# A nanobody against a DUF4304 domain

An arginine on a loop of the target, just ahead of a helix, offers a binder both a positive charge to pair with and a long side chain to lie against. The site around it includes the strands of a hairpin, several nonpolar side chains and some acidic ones. The target is a DUF4304 domain-containing protein from Thermomonosporaceae, and the binder is a nanobody (VHH). All structures and outcomes here are computed predictions, untested by experiment.

Target sequence: MTDAPGRGPTPYDPQRYDELTKGVATLLAQAAPAGWKRIDMKALMTVGVSDVALTVVLRDGTSPQMELPRDVIGMLGELRSMMYRPGEGTWLSMRLMMDPPGTYYTSFNNDYDPLWEPELTAGEWSADLAAFPRDDEHVPGWLRDRLQEAR

Starting nanobody: QVQLQESGGGLVQPGGSLRLSCAASGFTFSRYYMSWVRQAPGEGREWVSYISGRGNYKYYADSVKGRFTIARDNVKNTLYLLMDSLKSDDTAVYYCARTPYLYGSPESLEGYAVWGQGTQVTVSS

This is the structural model for those sequences.
Amino acid sequence: MTDAPGRGPTPYDPQRYDELTKGVATLLAQAAPAGWKRIDMKALMTVGVSDVALTVVLRDGTSPQMELPRDVIGMLGELRSMMYRPGEGTWLSMRLMMDPPGTYYTSFNNDYDPLWEPELTAGEWSADLAAFPRDDEHVPGWLRDRLQEAR
Amino acid sequence: QVQLQESGGGLVQPGGSLRLSCAASGFTFSRYYMSWVRQAPGEGREWVSYISGRGNYKYYADSVKGRFTIARDNVKNTLYLLMDSLKSDDTAVYYCARTPYLYGSPESLEGYAVWGQGTQVTVSS
């Protein structure tokens, strides 16, 4: 039994996509310490769980702890929902990298093992595929293996 | 058989301290954000704090910032709330809850379905 699951697929909205990606970048820049020269966010997400890692590098070469703004996970979840393509699923991980004064780049991973640590259970993967279905040809071999492990 | 069990509540004088614990079982504890939520007599539930699965991101309601500290021990599968500088307004039943994946804000308490039974904290002279 899980908490209420995250939101399933929603229609793609390019204006909202831009608002969400720019909004995340803005929140990260506001949370970053003065003197930052790189912010790197890596997010692993399914319908039921998330793991977000932030790294900030300052101009002096140090990497202090940076707070994750509380709204970011929900914004990424909304992105995940609207980026679903029927039969192809949605992204399993994403990365957002920022340089001053505010240039950011995003990349989305639909197919490679995001390498959860510890690894997700077969049930956790199955819940995500129930929310964001994939045709058999779009289920990577590593994911098929995870789904077949003892539950 | 996801289970959460709180302990550590009690009677304490204003200005005092308590540490609450929440034992978790039946799920991969380190995976999930966890919350403390309280309910004062005659009131609705009020979100207090939550912490990321790794313990590296911590968030607090304005009413408790600087006085309360959330922590977790992922080896012992235990969530903690260290409460300092307690006030009468902190009197409540404190619940441990698994924080759902949400679009909105965890403080809305929307979608929370895995709760402990609660532990009473009473702050009075």
């Amino acid at each position: 039994m899980t908490d209420a699951p995250g939101r399933g697929p929603t229609p793609y909205d390019p204006q909202r996509y831009d608002e969400l990606t720019k909004g995340v970048a803005t929140l990260l820049a506001q949370a970053a310490p003065a003197g930052w020269k790189r912010i790197d966010m890596k997010a692993l997400m399914t319908v039921g769980v998330s793991d977000v890692a932030l790294t900030v590098v300052l101009r002096d070469g140090t990497s202090p702890q940076m707070e994750l703004p509380r709204d970011v996970i929900g914004m990424l979840g909304e992105l995940r929902s609207m980026m679903y393509r029927p039969g192809e699923g949605t992204w399993l991980s994403m990365r957002l990298m920022m340089d001053p004064p505010g240039t950011y780049y995003t990349s989305f991973n639909n197919d490679y093992d995001p390498l959860w640590e510890p690894e997700l259970t077969a049930g956790e993967w199955s819940a995500d595929l129930a929310a964001f279905p994939r045709d058999d040809e779009h289920v990577p071999g590593w994911l098929r293996d995870r789904l077949q492990e003892a539950r | 058989q996801v289970q959460l069990q709180e302990s550590g509540g009690g009677l304490v004088q204003p200005g005092g301290s308590l540490r609450l614990s929440c034992a978790a079982s039946g799920f991969t504890f380190s995976r999930y954000y966890m919350s403390w939520v309280r309910q004062a007599p005659g009131e609705g539930r009020e979100w207090v704090s939550y912490i990321s699965g790794r313990g590296n991101y911590k968030y607090y309601a304005d009413s408790v910032k600087g006085r309360f500290t959330i922590a977790r021990d992922n080896v012992k599968n235990t969530l903690y709330l260290l409460m300092d500088s307690l006030k009468s307004d902190d009197t409540a039943v404190y619940y441990c809850a698994r924080t759902p994946y949400l679009y909105g804000s965890p403080e809305s308490l929307e979608g929370y379905a895995v709760w402990g039974q609660g532990t009473q904290v009473t702050v009075s002279s």

Residues are numbered sequentially along each chain, not by an antibody scheme. Each round changes the reference, meaning the best design so far, and is judged against it.

## Round 1: Y101F+L102P

Both changes lie in the binder's CDR3 loop, where Y101 rests against target G48 and I73, and L102 only grazes target I73 and G74. The variant is predicted to bind better and becomes the reference.

F101 stays on I73, while P102 meets target M45, V47 and V49. Elsewhere, binder Y57 leaves target E67, and binder Y103 loses its hydrogen bond to target S81. Proline may stiffen the loop while covering a nonpolar patch, although neither change can be credited alone.

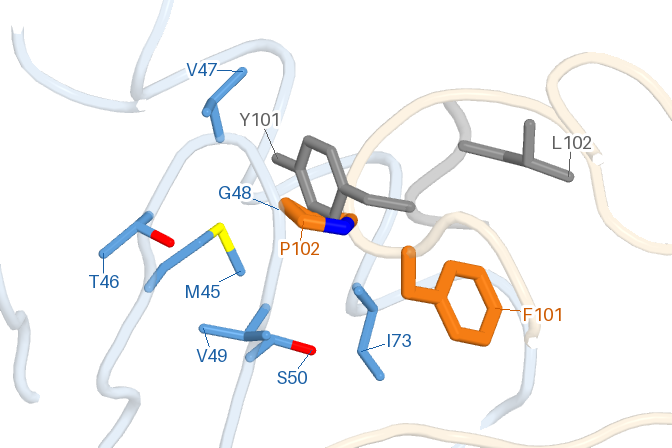
Y101F+L102P near target M45, V47, V49 and I73, with old side chains in gray, new ones in orange and target residues in blue. Only one of the repeated predictions is pictured each time, with dashes for its possible hydrogen bonds; the description keeps to bonds found in a majority of the models.

## Round 2: Y103F+E107D

In CDR3, Y103 lies against target R7, V47, G77 and F132, and E107 forms a salt bridge with the target's loop arginine, R70. Computed binding goes down, and the reference stands.

D107 keeps the salt bridge, but F103 retains only R7. Binder R31 gains contact with target P118. The reduced packing at 103 is a plausible cause, though the shorter acid may also contribute.

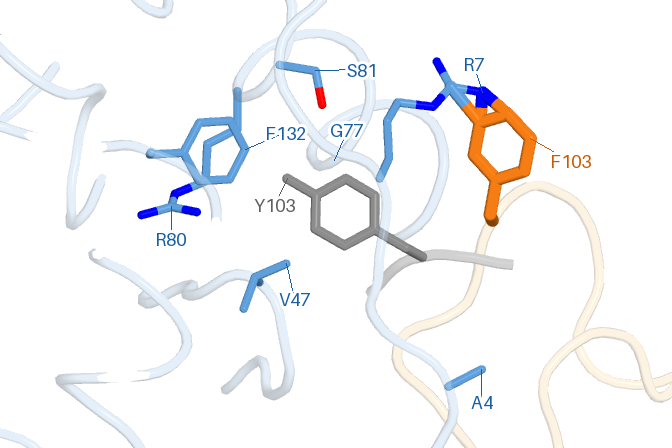
Y103F among target R7, V47, G77, S81 and F132.

## Round 3: Y57H+P102H

Y57, in CDR2, hydrogen-bonds to the backbone of target L54 and leans on target L68. P102, in CDR3, covers target M45, V47 and V49. Histidine at both positions brings a large predicted loss, and the pair is dropped.

The binder can no longer be placed reliably on the target. A polar imidazole may suit the nonpolar patch poorly, and it lacks the reach of tyrosine, so either change could be responsible.

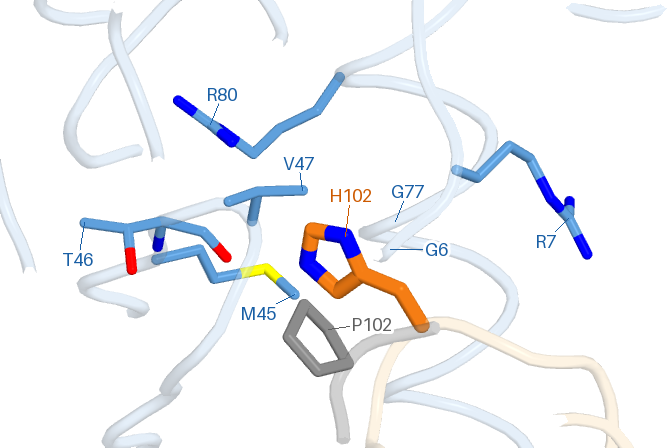
P102H with target R7, M45, T46 and V47.

## Round 4: Y57N

Y57 now changes alone, giving up the side chain that touches target L68 and bonds to the backbone of target L54. The variant is predicted to bind far worse and is set aside.

No dependable model of the complex emerges. Asparagine can form hydrogen bonds, but is probably too short to reach the strand and too small to replace the ring. Losing this tyrosine may therefore account for part of round 3 as well.

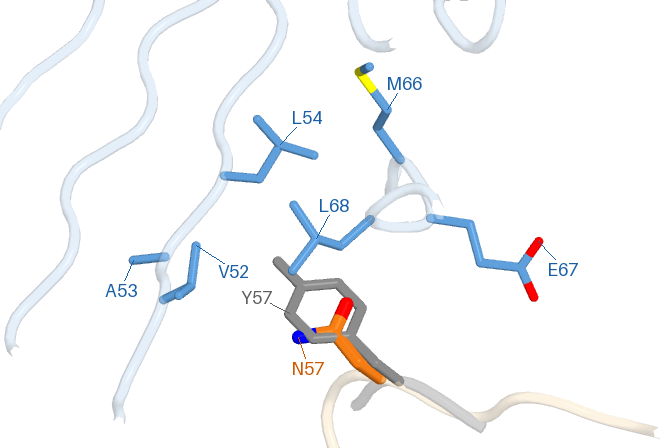
Y57N beside target V52, A53, L54 and L68.

## Round 5: Y32E+Y112R

Y32, in CDR1, sits against target V49 and hydrogen-bonds to target E124. Y112, in CDR3, has no persistent contact with the target. The pair is predicted to be strongly deleterious, leaving the reference in place.

The binder's position becomes uncertain. Glutamate would bring a negative charge near E124 and remove the ring from V49. Arginine at 112 could also disturb the shape of CDR3.

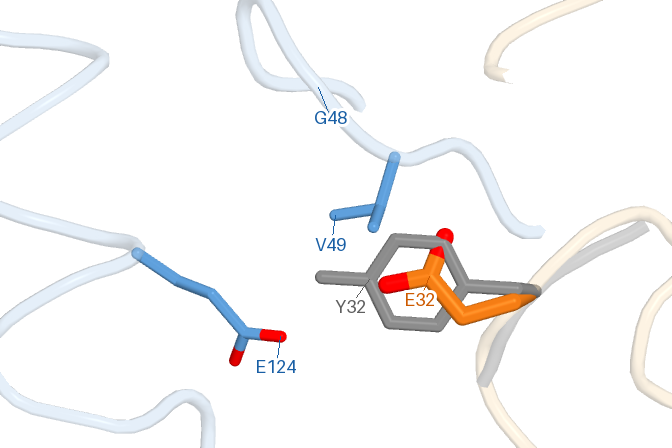
Y32E laid onto the reference pose, near target G48, V49 and E124.

## Round 6: Y32K+G111I

Lysine replaces Y32, the partner of target V49 and E124, and isoleucine replaces G111, a CDR3 residue with no lasting target contact. Computed binding falls sharply, and neither change is kept.

Again the complex is poorly defined. A charge complementary to E124 does not rescue this pair, which suggests that the ring at 32 matters. However, a branched side chain in place of glycine may itself strain the loop.

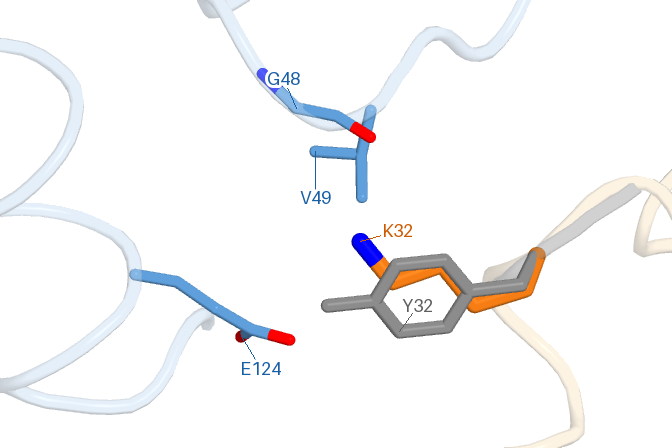
Y32K superimposed on the reference pose, with target G48, V49 and E124.

## Round 7: T99V+P100Q

T99 and P100 lie near the start of CDR3, and neither touches the target consistently in the reference. The result is a predicted gain, and both changes are carried forward.

V99 just brushes target G48, and Q100 brushes target V47 and G48. The binder shifts, bringing its R31 against target P118, its Y32 against target G48 and its Y33 against target S50, while R31 loses packing against target E124. With such light direct contacts, the benefit may come from reshaping the loop and reseating the binder.

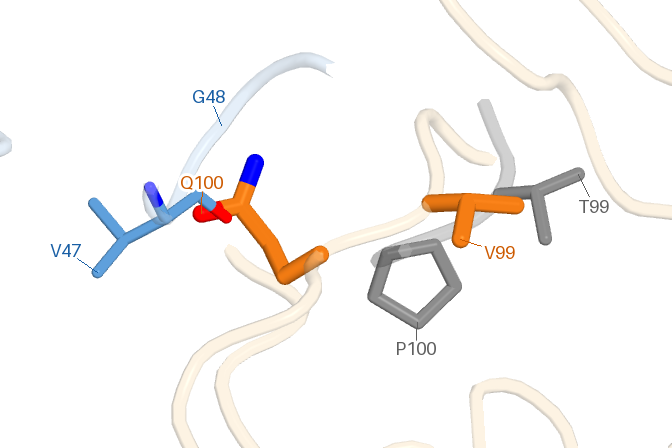
T99V+P100Q next to target V47 and G48.

## Round 8: G104A

G104, in CDR3, makes only glancing contact with target G74. Adding a methyl group is predicted to be beneficial, and this variant becomes the reference.

A104 has no regular target partner, but the binder moves again. Its R31 regains packing against target E124, its Y50 meets target R70, and its F101 meets target R7. Binder Y32 gives up packing against target G48 and E124, and binder Y33 leaves target S50. Alanine restricts the backbone more than glycine does, and may favor a loop shape that fits the site.

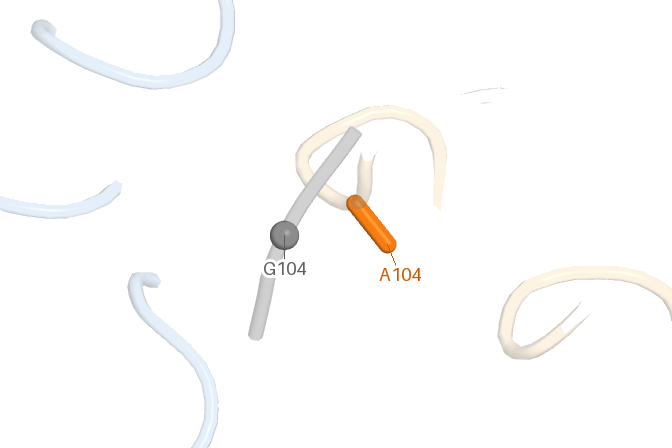
G104A with the old binder laid onto the new pose and no target residue near enough to draw.

## Round 9: Y32R+Y103S

Y32 still touches target V49 and hydrogen-bonds to target E124. In the current pose, Y103 nestles among target M45, V47, S50, I73 and G77, and bonds to the backbone of target T46 and V49. The variant is predicted to bind much worse, so the reference is unchanged.

The prediction settles on no clear arrangement. Serine probably leaves the space between hairpin and helix unfilled, and arginine may be a poor substitute for the ring at 32. Their effects cannot be separated.

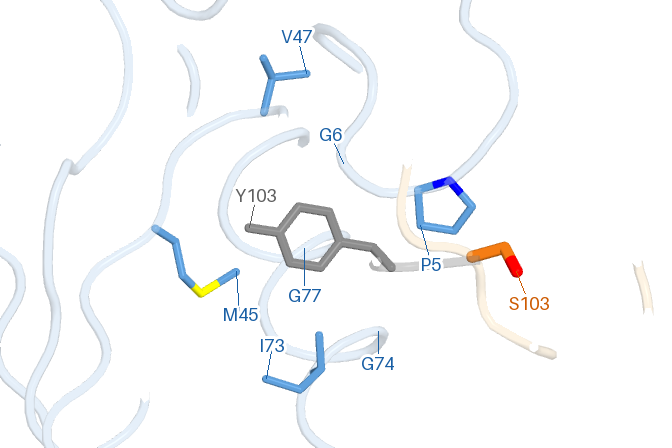
Y103S laid onto the reference pose, among target M45, V47, I73 and G77.

## Round 10: R31M+Y59L

R31, in CDR1, lies along target V49, L120 and E124, forms a salt bridge with E124, and bonds to the backbone of target P118 and E119. Y59, in CDR2, bonds to the backbone of target L68 and rests on target R70. The predicted loss is large, and both changes are discarded.

No trustworthy placement is found. Both new side chains are nonpolar and cannot reproduce those polar bonds, a likely cost at either position.

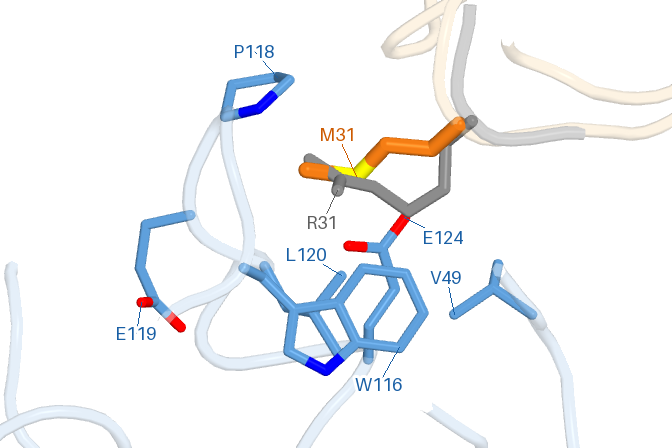
R31M with target V49, P118, E119, L120 and E124.

## Round 11: R54W

R54, in CDR2, presses against target D51 and forms a salt bridge with it. With tryptophan here, computed binding drops steeply, and arginine stays.

W54 hydrogen-bonds to D51 and touches target P118. These contacts apparently do not make up for the lost pairing of charges.

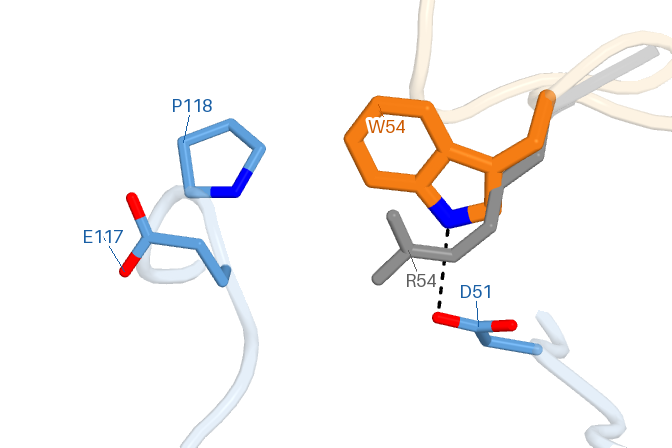
R54W near target D51, E117 and P118.

## Round 12: R54N

The same arginine, paired with target D51, now becomes a small neutral amide. The change is predicted to be highly deleterious and is not adopted.

N54 scarcely reaches D51. Binder Y57 loses its packing against target V52, although binder Y103 adds contacts with target G6 and T46. Since both a large and a small neutral residue fare poorly, a positive charge within reach of D51 seems to be what counts.

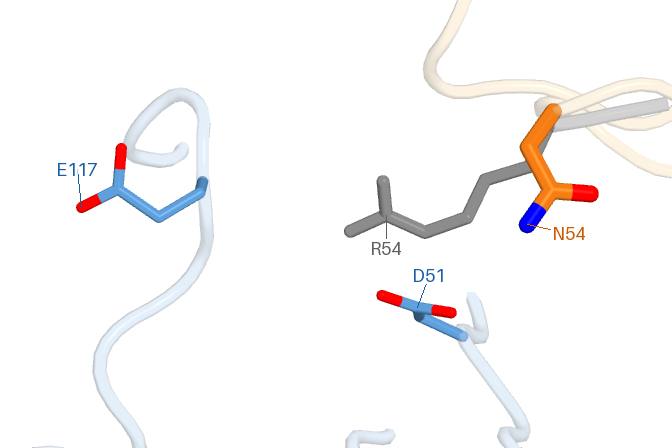
R54N beside target D51 and E117.

## Round 13: Y59Q+Y103H

Y59 links the backbone of target L68 with target R70, while Y103 sits between the target's hairpin and helix, bonded to the backbone of T46 and V49. The variant is predicted to bind far worse, and the reference holds.

Its docking is too uncertain to describe. Both replacements can form hydrogen bonds, but may lack the reach and broad ring of tyrosine.

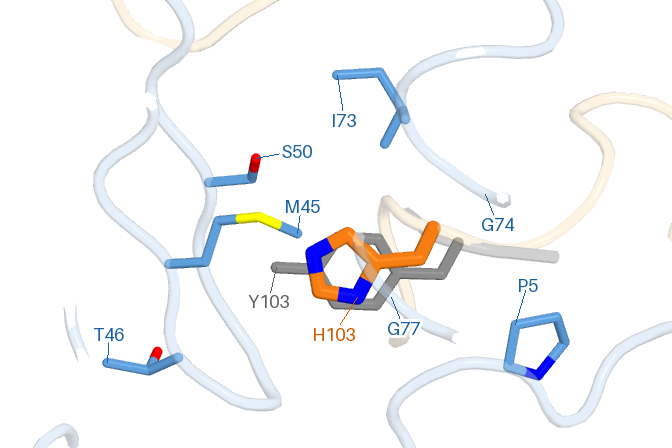
Y103H among target M45, T46, S50, I73 and G77.

## Round 14: Y59S

Y59 changes alone, losing the ring that lies on target R70 and bringing its hydroxyl, a partner for the backbone of target L68, close to the main chain. A large predicted loss follows, and tyrosine is retained.

The binder has no well-defined position. A hydroxyl alone appears insufficient, probably because the ring both delivers it to the target backbone and supplies packing.

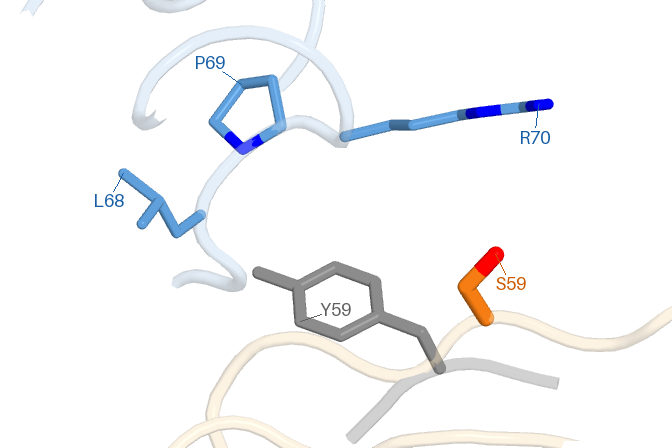
Y59S beside target L68, P69 and R70.

## Round 15: Y103L

Leucine replaces Y103, which contacts target M45, V47, S50, I73 and G77 and bonds to the backbone of target T46 and V49. Computed binding goes down by a wide margin, and the reference remains.

L103 still fits against target P5, G6, M45, I73, G74 and G77, but the backbone bonds and the contacts with V47 and S50 are gone. Binder P102 also leaves target G48. Nonpolar bulk alone does not seem to replace tyrosine's hold on the hairpin.

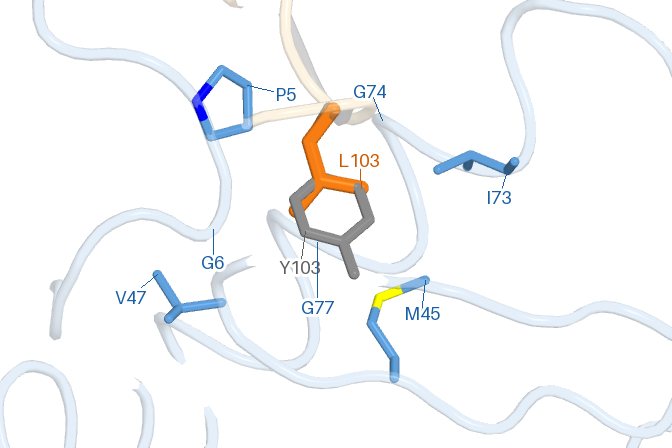
Y103L among target P5, G6, M45, I73, G74 and G77.

## The resulting design

The best design is that of round 8, carrying T99V+P100Q+Y101F+L102P+G104A. It is predicted to bind far better than the start, and its interface is modelled with confidence.

Final nanobody: QVQLQESGGGLVQPGGSLRLSCAASGFTFSRYYMSWVRQAPGEGREWVSYISGRGNYKYYADSVKGRFTIARDNVKNTLYLLMDSLKSDDTAVYYCARVQFPYASPESLEGYAVWGQGTQVTVSS

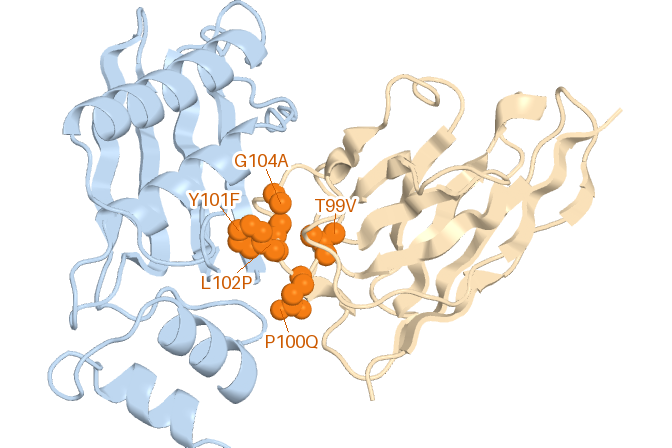
The whole final complex, with the target in pale blue, the binder in pale orange and side chains that differ from the start as orange spheres.

## What this target wants

The predictions favor binder tyrosines that combine packing with a hydrogen bond to the target's backbone. In the final design, Y57 bonds to target V52 and lies against V52 and L68, Y59 bonds to target L68 and rests on R70, and Y103 bonds to target T46 and V49 from between hairpin and helix. They also favor a long, positive side chain at binder position 54, facing target D51. A single change at each of these positions gives a large predicted loss.

Binder R31 and Y32 engage target V49 and E124, and binder E107 pairs with target R70, which binder Y50 and P106 also touch. Keeping arginine, tyrosine and glutamate at 31, 32 and 107 agrees with the predictions, though each is changed only alongside another residue.

The predicted gains all come from CDR3, with valine and glutamine at 99 and 100, phenylalanine and proline at 101 and 102, and alanine at 104. These probably act in part by shaping the loop. The changes to avoid, by these predictions, are those that shorten the interface tyrosines, strip their hydrogen bonds or neutralize the charge opposite target D51.